# Antibody Fv substitutions at the surface of a Burkholderiales DUF4936 domain-containing protein

Target, a DUF4936 domain-containing protein from Burkholderiales: MARRLYVYYRVPQALLAATVAAVRQVQTALAAAHPGLQTELLRRPELRDGEVTLMETYAGPLSEAVFAAITQATSALPQPRHSEWFQPLE

Starting Fv: VH: EVKLQQSGAELARPGTSVKLSCKASGYTFTLYNMQWIKQRPGQGLEWIGAVVPFIGGTRFSQKFKGKATLTADKSSSTAYMQLSSLSSEDSAVYFCARLFVTAGGGFHQAFDYWGQGTSVTVSA VL: DIVMTQSQKFMSTSIGDRVSITCKASQNVDNYVAWYQQKPGQSPKLLIYSASKRYTGVPDRFIGSESGTDFTLTISNMQSEDLADYFCQQSYGSPWAFGAGTKLELK

The two are predicted to dock like this:
């Protein structure tokens, strides 16, 4: 229930603005459709091989249905996508 | 009940275009991506690409970039594929199929509902 | 690109037999493999996903298994309605790819 999904990938600087806009559109739509879903879009401060590393974050009640919705909605965003699951330490 | 209803057979001349449709019912159209698959007679299946109705995005196999254009109309719950610059190699049955995504530790994806197929015949 | 190879295009079998259809991936695809059945003039039907899980409504005689990059669909008690083409498909990497298919025939 309190799981967090982190998805990251690199983007050429020339494509950064368009990619950020696309991710924000998807995250806004997902947050509107799924009460309690928290989303963020982060970047690494430094470049890696001349590219920007972006990280999408998803937190909240990540049910099977919400996870499937995230997967469906984000499939047109940059590939390959690296994903990791975390739980808060309590 | 989930149903994907595809448009009727197409008979086309080389160099022209056709636009195929796939009307979805029995589920919320914007929650599932729609795939397009090519099958030539007596041959295997080729993945063409997908449309993401939720946001209007697309993905393509590199082989089909420039050949296929994928769109979706949310208001009619219908996905479309246009095939351009038709040649005899485009003669095939074309399927739409819904993306099934499993939970449980990975992005397992398969095609759980398929349309009945649309035959496209390109002849002079 | 990842290639899925079904080396047997045709397999002869009899009603009641145990038959195994194989599919080999050109690289590691984890368990991101599905199997489809297609009868003449029909669209494919999903049988197996995640290499070994039966989709809803699929009879227990359909068994998916994996060993490394080798994937197998086994039909444990072949029925007349199981005469069809069978395709494997990987969803590990883009572009998604199908095997060329294996057609089951009666002896």
């Amino acid at each position: 229930m309190a799981r967090r999904l982190y998805v990251y990938y690199r983007v050429p600087q020339a494509l950064l603005a368009a990619t950020v806009a696309a991710v924000r559109q998807v995250q806004t739509a997902l947050a509107a459709a799924h009460p309690g879903l928290q989303t963020e879009l982060l970047r690494r401060p430094e470049l890696r091989d001349g590219e920007v590393t972006l990280m999408e974050t998803y937190a909240g009640p990540l049910s099977e249905a919400v996870f499937a919705a995230i997967t469906q909605a984000t499939s047109a965003l940059p590939q390959p996508r690296h994903s990791e699951w975390f739980q808060p330490l309590e | 009940e989930v149903k994907l209803q595809q448009s009727g057979a197409e008979l086309a001349r080389p160099g022209t275009s056709v636009k195929l449709s796939c009307k979805a019912s029995g589920y919320t159209f914007t929650l599932y991506n729609m795939q397009w698959i090519k099958q030539r007679p007596g041959q295997g299946l080729e993945w063409i690409g997908a449309v993401v109705p939720f946001i209007g995005g697309t993905r393509f196999s590199q082989k089909f970039k420039g050949k296929a254009t994928l769109t979706a109309d949310k208001s009619s719950s219908t996905a479309y594929m246009q095939l351009s610059s038709l040649s005899s190699e485009d003669s095939a049955v074309y399927f739409c199929a819904r993306l099934f995504v499993t939970a449980g530790g990975g992005f397992h994806q398969a095609f759980d509902y398929w349309g009945q197929g649309t035959s496209v015949t390109v002849s002079a | 690109d990842i290639v899925m190879t079904q080396s047997q295009k045709f397999m002869s079998t009899s009603i009641g037999d145990r038959v195994s259809i194989t599919c080999k991936a050109s690289q590691n695809v984890d368990n991101y493999v599905a199997w489809y059945q297609q009868k003449p003039g029909q669209s494919p039907k999903l049988l197996i996903y995640s290499a070994s899980k039966r989709y809803t409504g699929v009879p227990d005689r359909f068994i998916g298994s994996e060993s490394g990059t080798d994937f197998t669909l086994t039909i444990s008690n072949m029925q007349s309605e199981d005469l069809a083409d069978y395709f494997c498909q990987q969803s590990y990497g883009s572009p998604w790819a199908f095997g060329a298919g294996t057609k089951l025939e009666l002896k």

Binder residues are labelled heavy or light, and unlabelled residues belong to the target. Numbering is sequential along each chain, not by an antibody scheme.

The site centres on two helical stretches of the target, one bearing V26, A29 and L30, the other F67, T71, Q72 and A73. A loop from S75 to R81 and a strand containing S83 follow. In the starting design, CDR-H2 spans both helices, CDR-H1 hydrogen-bonds to Q72 and S75, and CDR-H3 lies along the second helix and reaches S83. Every structure and binding outcome here is computed, and none is measured. Each trial modifies the incumbent, the best design so far.

## 1. Heavy G57A

With heavy G57A, the binder is predicted to underperform the starting design by a wide margin. The CDR-H2 glycine only grazes A76, yet the alanine variant cannot be placed reliably on the target. So slight a contact does not explain the loss. Glycine stays.

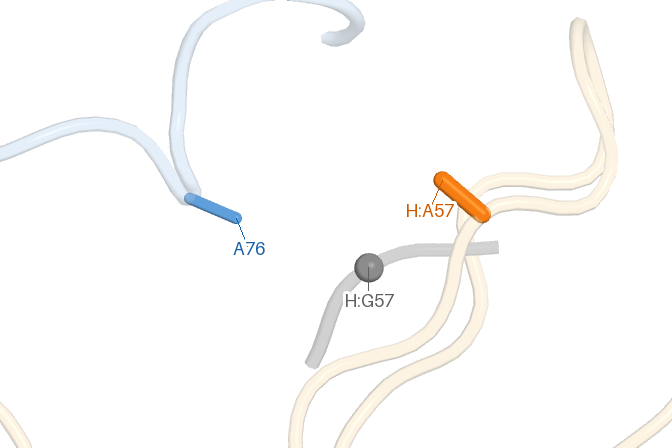
Heavy G57A beside target A76, with the old residue in gray, the new in orange and the target in blue. In every panel, a dashed line is a polar contact in that particular model; the text follows the consensus of the predictions, so the two can differ.

## 2. Heavy I55V

Calculations indicate that heavy I55V favors complex formation, and the variant becomes the incumbent. Both side chains rest against V26. Valine keeps the branched, nonpolar character with one carbon fewer, which may let CDR-H2 sit more comfortably against the helix.

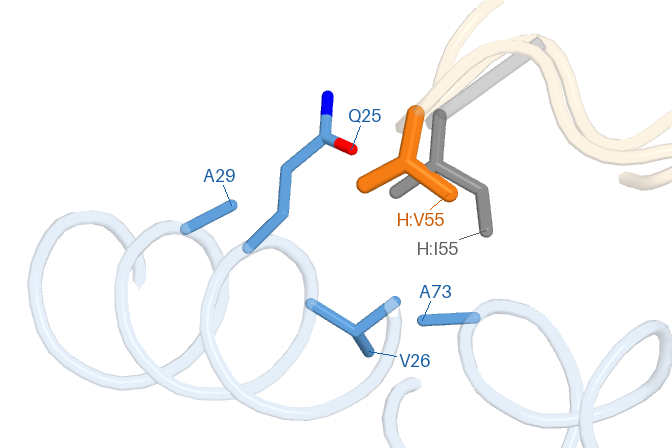
Heavy I55V with target Q25, V26, A29 and A73.

## 3. Heavy N33S

Heavy N33S improves predicted binding and is carried forward. Serine keeps the backbone hydrogen bond to Q72 and the bond to S75, but gives up asparagine's other contacts with Q72. Meanwhile, heavy Y32 settles against Q72, and heavy V55 gains packing and a backbone hydrogen bond with Q25. The smaller polar residue appears to let its neighbours approach the target.

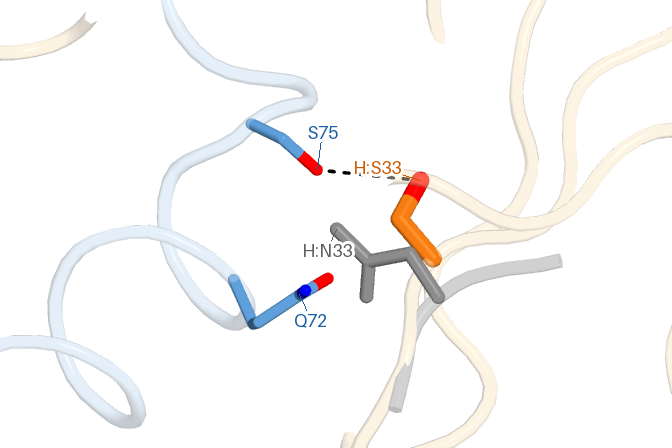
Heavy N33S with target Q72 and S75.

## 4. Light G93E

The light G93E variant is predicted to perform like the incumbent and is not adopted. Glutamate packs against P80, whereas the CDR-L3 glycine only brushes Q79 and P80. However, light Y92 leaves P80 and heavy R59 loses its hydrogen bond to the S75 backbone, so the changes may cancel.

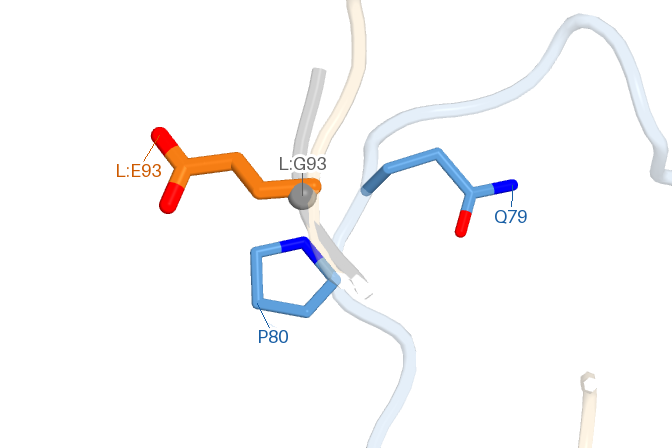
Light G93E with target Q79 and P80.

## 5. Heavy R59K + heavy G104D + light S94D

In the calculations, heavy R59K + heavy G104D + light S94D favors the complex, and all three are kept. Like arginine, lysine contacts A76 and bonds to the S75 backbone, but it trades packing against Q79 for a hydrogen bond to the L77 backbone. Light D94 retains serine's packing against Q79 and adds a bond to that residue's backbone. Heavy position 104 makes no persistent contact in either form. Better pairing with the loop's main chain is a plausible cause, although no substitution is isolated.

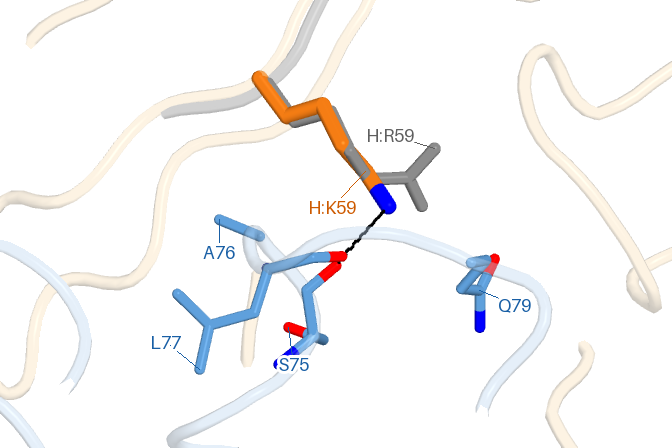
Heavy R59K with target S75, A76, L77 and Q79.

## 6. Light G93N

Light G93N sharply reduces predicted binding and is discarded. Asparagine turns glycine's glancing contact with P80 into packing, but light D94 loses its bond to the Q79 backbone, heavy V55 its packing against Q25, and heavy A103 its contact with E64. These scattered losses suggest a shifted pose. Because glutamate is tolerated here, size alone is an unlikely cause.

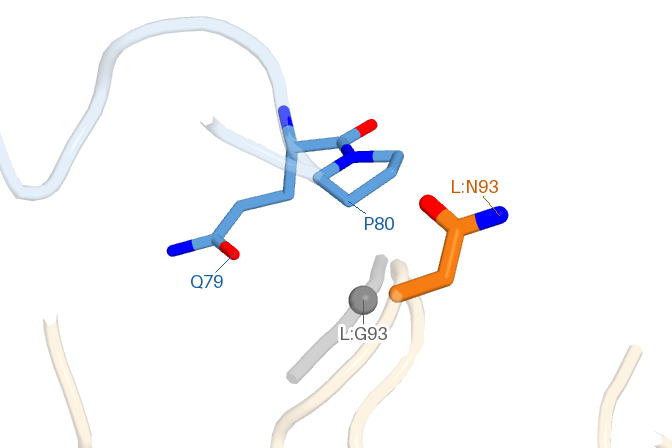
Light G93N with target Q79 and P80.

## 7. Heavy S33Y + heavy V101I + heavy F107L

The binder carrying heavy S33Y + heavy V101I + heavy F107L is predicted to fall far below the incumbent and is dropped. In the incumbent, heavy S33 bonds to Q72 and S75, heavy V101 lies against A68, T71 and Q72, and heavy F107 meets V7, F67, T71 and S83. The variant yields no dependable bound structure. Tyrosine may crowd the space that suits serine, but the three effects cannot be separated.

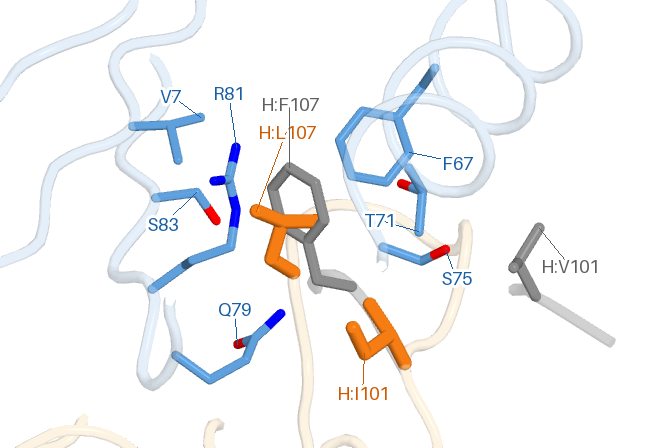
Heavy F107L + heavy V101I with target residues including V7, F67, T71 and S83.

## 8. Heavy F54L

Heavy F54L is computed to be about neutral toward complex formation, so phenylalanine stays. The ring covers A29, L30, A33 and A73, whereas leucine retains only A29. A smaller hydrophobic group apparently suffices on this nonpolar patch.

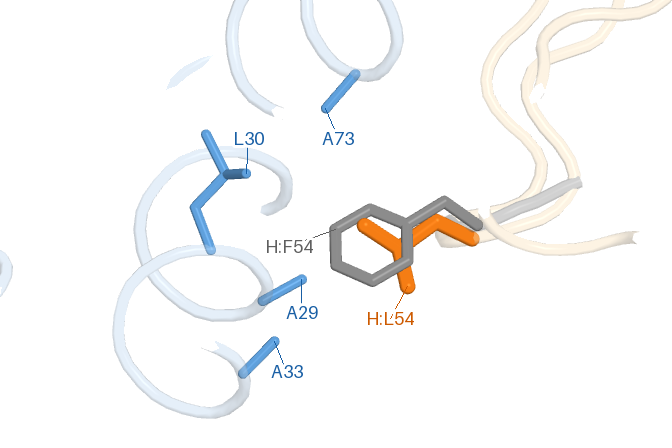
Heavy F54L with target A29, L30, A33 and A73.

## 9. Heavy F107H

Heavy F107H does essentially nothing to predicted binding and is not retained. Histidine keeps the F67 contact, loses V7 and T71, and replaces packing against S83 with a hydrogen bond. That polar interaction may offset the reduced hydrophobic contact.

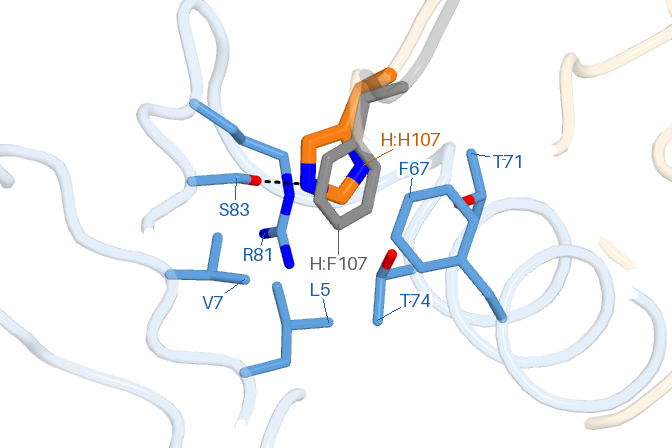
Heavy F107H with target residues including V7, F67, T71 and S83.

## 10. Heavy Y32K + heavy F54D + heavy F107T

With heavy Y32K + heavy F54D + heavy F107T, the binder is expected to underperform the incumbent, which stands. Lysine preserves tyrosine's packing against Q72, but aspartate merely skims A29, and threonine scarcely reaches F67 and T71. New hydrogen bonds to Q79 from heavy K59 and the light S91 backbone do not make up the difference. Uncovering both hydrophobic patches at once is the likely cost.

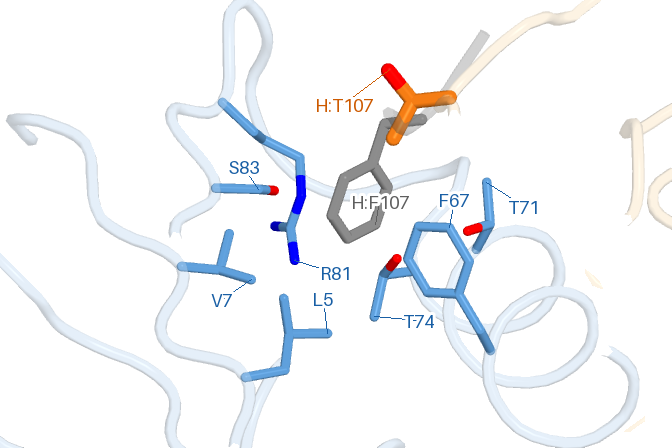
Heavy F107T with target residues including V7, F67, T71 and S83.

## 11. Heavy Y32H + heavy V55I + light D94S

Calculations indicate that heavy Y32H + heavy V55I + light D94S strongly disfavors the complex, and the set is rejected. Histidine still lies against Q72. The other substitutions restore starting residues: heavy I55 keeps V26 but releases Q25, and light S94 has no lasting hold on Q79. Heavy F107 gains packing against R81 and heavy Q109 bonds to the S75 backbone. However, heavy S33 and heavy K59 lose their bonds to S75, and light W96 its bond to Q79, suggesting that the polar network along the loop is disrupted.

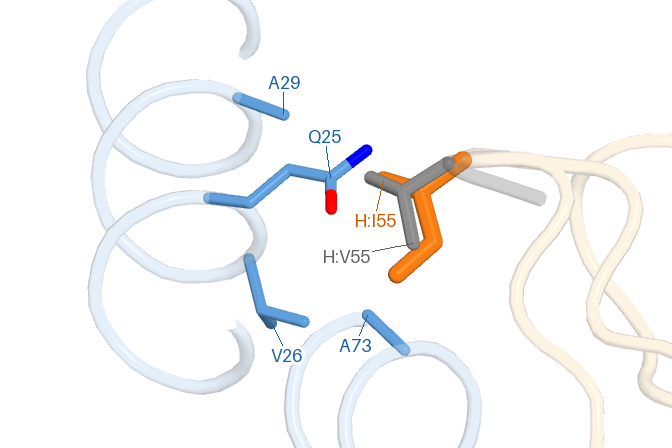
Heavy V55I with target Q25, V26, A29 and A73.

## 12. Heavy Y32I + heavy L99F + light S91E

Heavy Y32I + heavy L99F + light S91E greatly reduces modelled binding and is set aside. Beforehand, heavy Y32 and heavy L99 both pack against Q72, the leucine also bonding through its backbone, while light S91 sits at the fringe of Q79. The variant has no reliable placement. Reshaping the surroundings of Q72 may be responsible, though the added charge could also contribute.

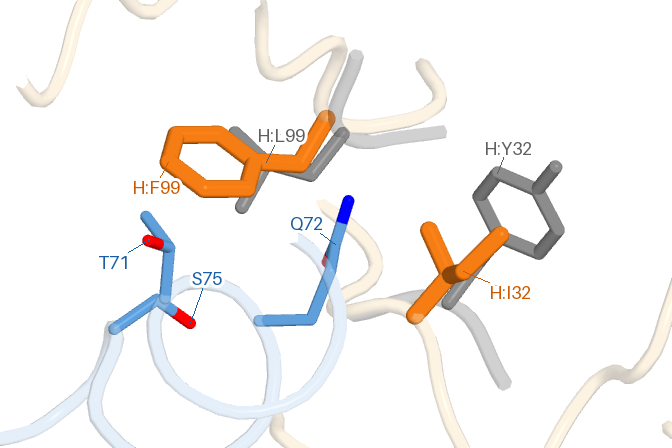
Heavy L99F + heavy Y32I with target T71, Q72 and S75.

## 13. Heavy V101F

The heavy V101F variant is predicted to underperform the incumbent, so valine remains. Phenylalanine keeps T71 and reaches F67 but abandons A68 and Q72. Although heavy K59 and the light S91 backbone gain hydrogen bonds to Q79, the large ring seems to fit this helical face less well than compact valine.

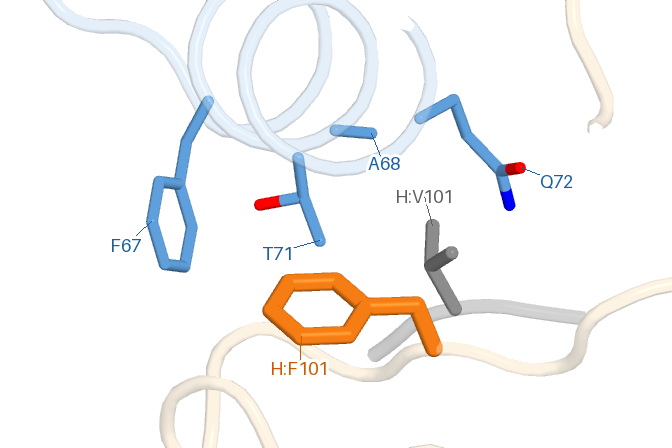
Heavy V101F with target F67, A68, T71 and Q72.

## 14. Heavy T102G + heavy F107L + light S91T

By calculation, heavy T102G + heavy F107L + light S91T is roughly neutral toward complex formation and is not carried forward. Leucine keeps F67 and S83 while exchanging V7 and T71 for R81. Glycine drops threonine's marginal contact with F67, light position 91 stays peripheral to Q79, and heavy V101 loses A68. Leucine appears to be an adequate replacement for the ring in this combination.

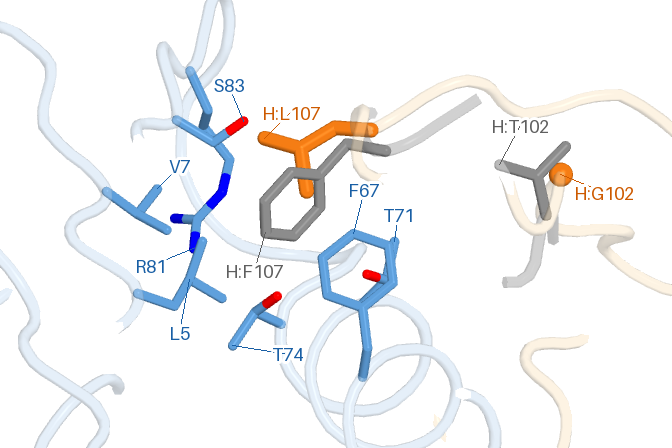
Heavy F107L + heavy T102G with target residues including V7, F67, T71, R81 and S83.

## 15. Heavy G57S

Heavy G57S leaves predicted binding essentially unchanged, and glycine is kept. Both residues make only faint contact with A76. The position therefore does not strictly need glycine, and the contacts do not reveal why alanine fares so differently in the starting design.

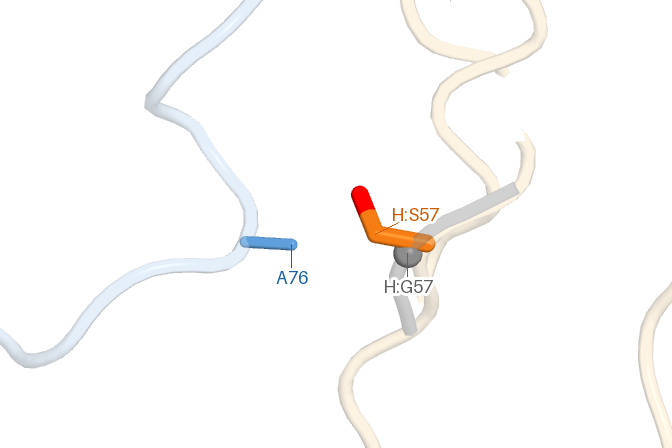
Heavy G57S beside target A76.

## 16. Heavy S33A + heavy F54Y + light D94Q

With heavy S33A + heavy F54Y + light D94Q, the binder is predicted to trail far behind the incumbent and is rejected. Alanine keeps the backbone bond to Q72 but lacks the hydroxyl for S75. Tyrosine retains L30 and A73 and bonds to H34, losing A29 and A33. Glutamine leaves Q79 and only brushes S75 and A76.

Elsewhere, heavy V55 releases Q25 and heavy K59 loses its bond to the S75 backbone, while heavy F107 gains contacts with Q79 and R81, and heavy Q109 with S75. The resemblance to trial 11 again points to the polar network, without singling out one substitution.

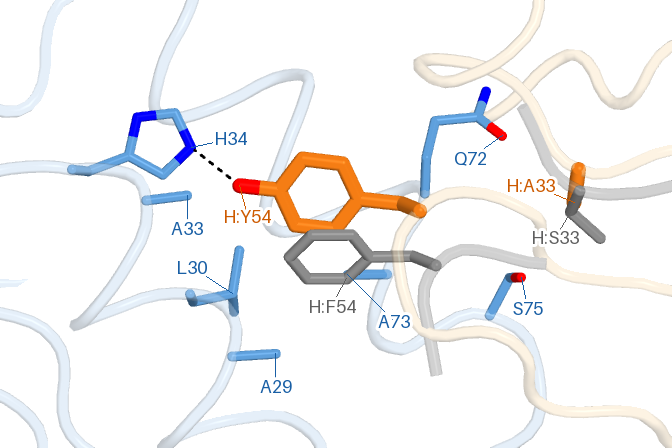
Heavy F54Y + heavy S33A with target A29, L30, A33, H34, Q72, A73 and S75.

## 17. Heavy K59F

Calculations indicate that heavy K59F strongly disfavors complex formation, so lysine stays. Lysine bonds to the backbones of S75 and L77 and rests on A76, whereas the variant gives no trustworthy model of the complex. A phenyl ring cannot donate those hydrogen bonds and probably suits the loop's carbonyl groups poorly.

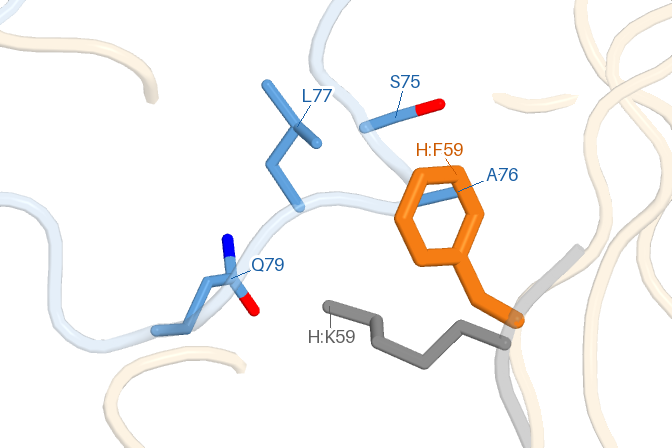
Heavy K59F laid onto the incumbent's pose, with target S75, A76, L77 and Q79.

## The final design and what the target favors

The best design is the one from trial 5, carrying heavy N33S + heavy I55V + heavy R59K + heavy G104D + light S94D. Its predicted binding is far better than that of the starting Fv, and its interface is modelled with confidence.

Final Fv: VH: EVKLQQSGAELARPGTSVKLSCKASGYTFTLYSMQWIKQRPGQGLEWIGAVVPFVGGTKFSQKFKGKATLTADKSSSTAYMQLSSLSSEDSAVYFCARLFVTADGGFHQAFDYWGQGTSVTVSA VL: DIVMTQSQKFMSTSIGDRVSITCKASQNVDNYVAWYQQKPGQSPKLLIYSASKRYTGVPDRFIGSESGTDFTLTISNMQSEDLADYFCQQSYGDPWAFGAGTKLELK

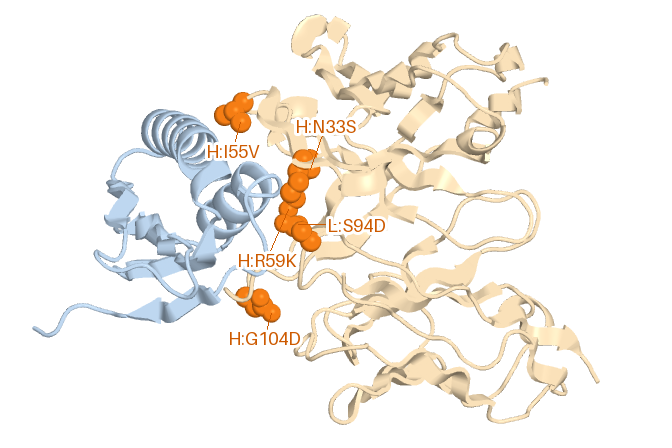
The final complex, with the target in pale blue, the binder in pale orange and side chains that differ from the start as orange spheres.

Around Q72 and the following loop, the predictions favor well-placed hydrogen bonds. They prefer a small hydroxyl-bearing residue at heavy 33, with heavy Y32 and heavy L99 packed against Q72. A flexible cationic donor at heavy 59 and aspartate at light 94 engage the loop backbone, although their advantage over the starting residues is seen only in combination. Light Y92 and light W96 complete this edge at P80 and Q79, respectively.

On the helices, the predictions favor compact valines at heavy 55 and heavy 101, and hydrophobic cover from heavy 54 and heavy 107. The latter two allow some latitude: leucine serves at heavy 54, and histidine or, in combination, leucine at heavy 107.

The predictions argue against phenylalanine at heavy 59 or heavy 101, short polar residues on both hydrophobic patches together, and combinations that break the existing bonds to S75 and Q79. Peripheral glycines also call for care, since alanine at heavy 57 and asparagine at light 93 carry large predicted penalties even though serine and glutamate, respectively, are tolerated.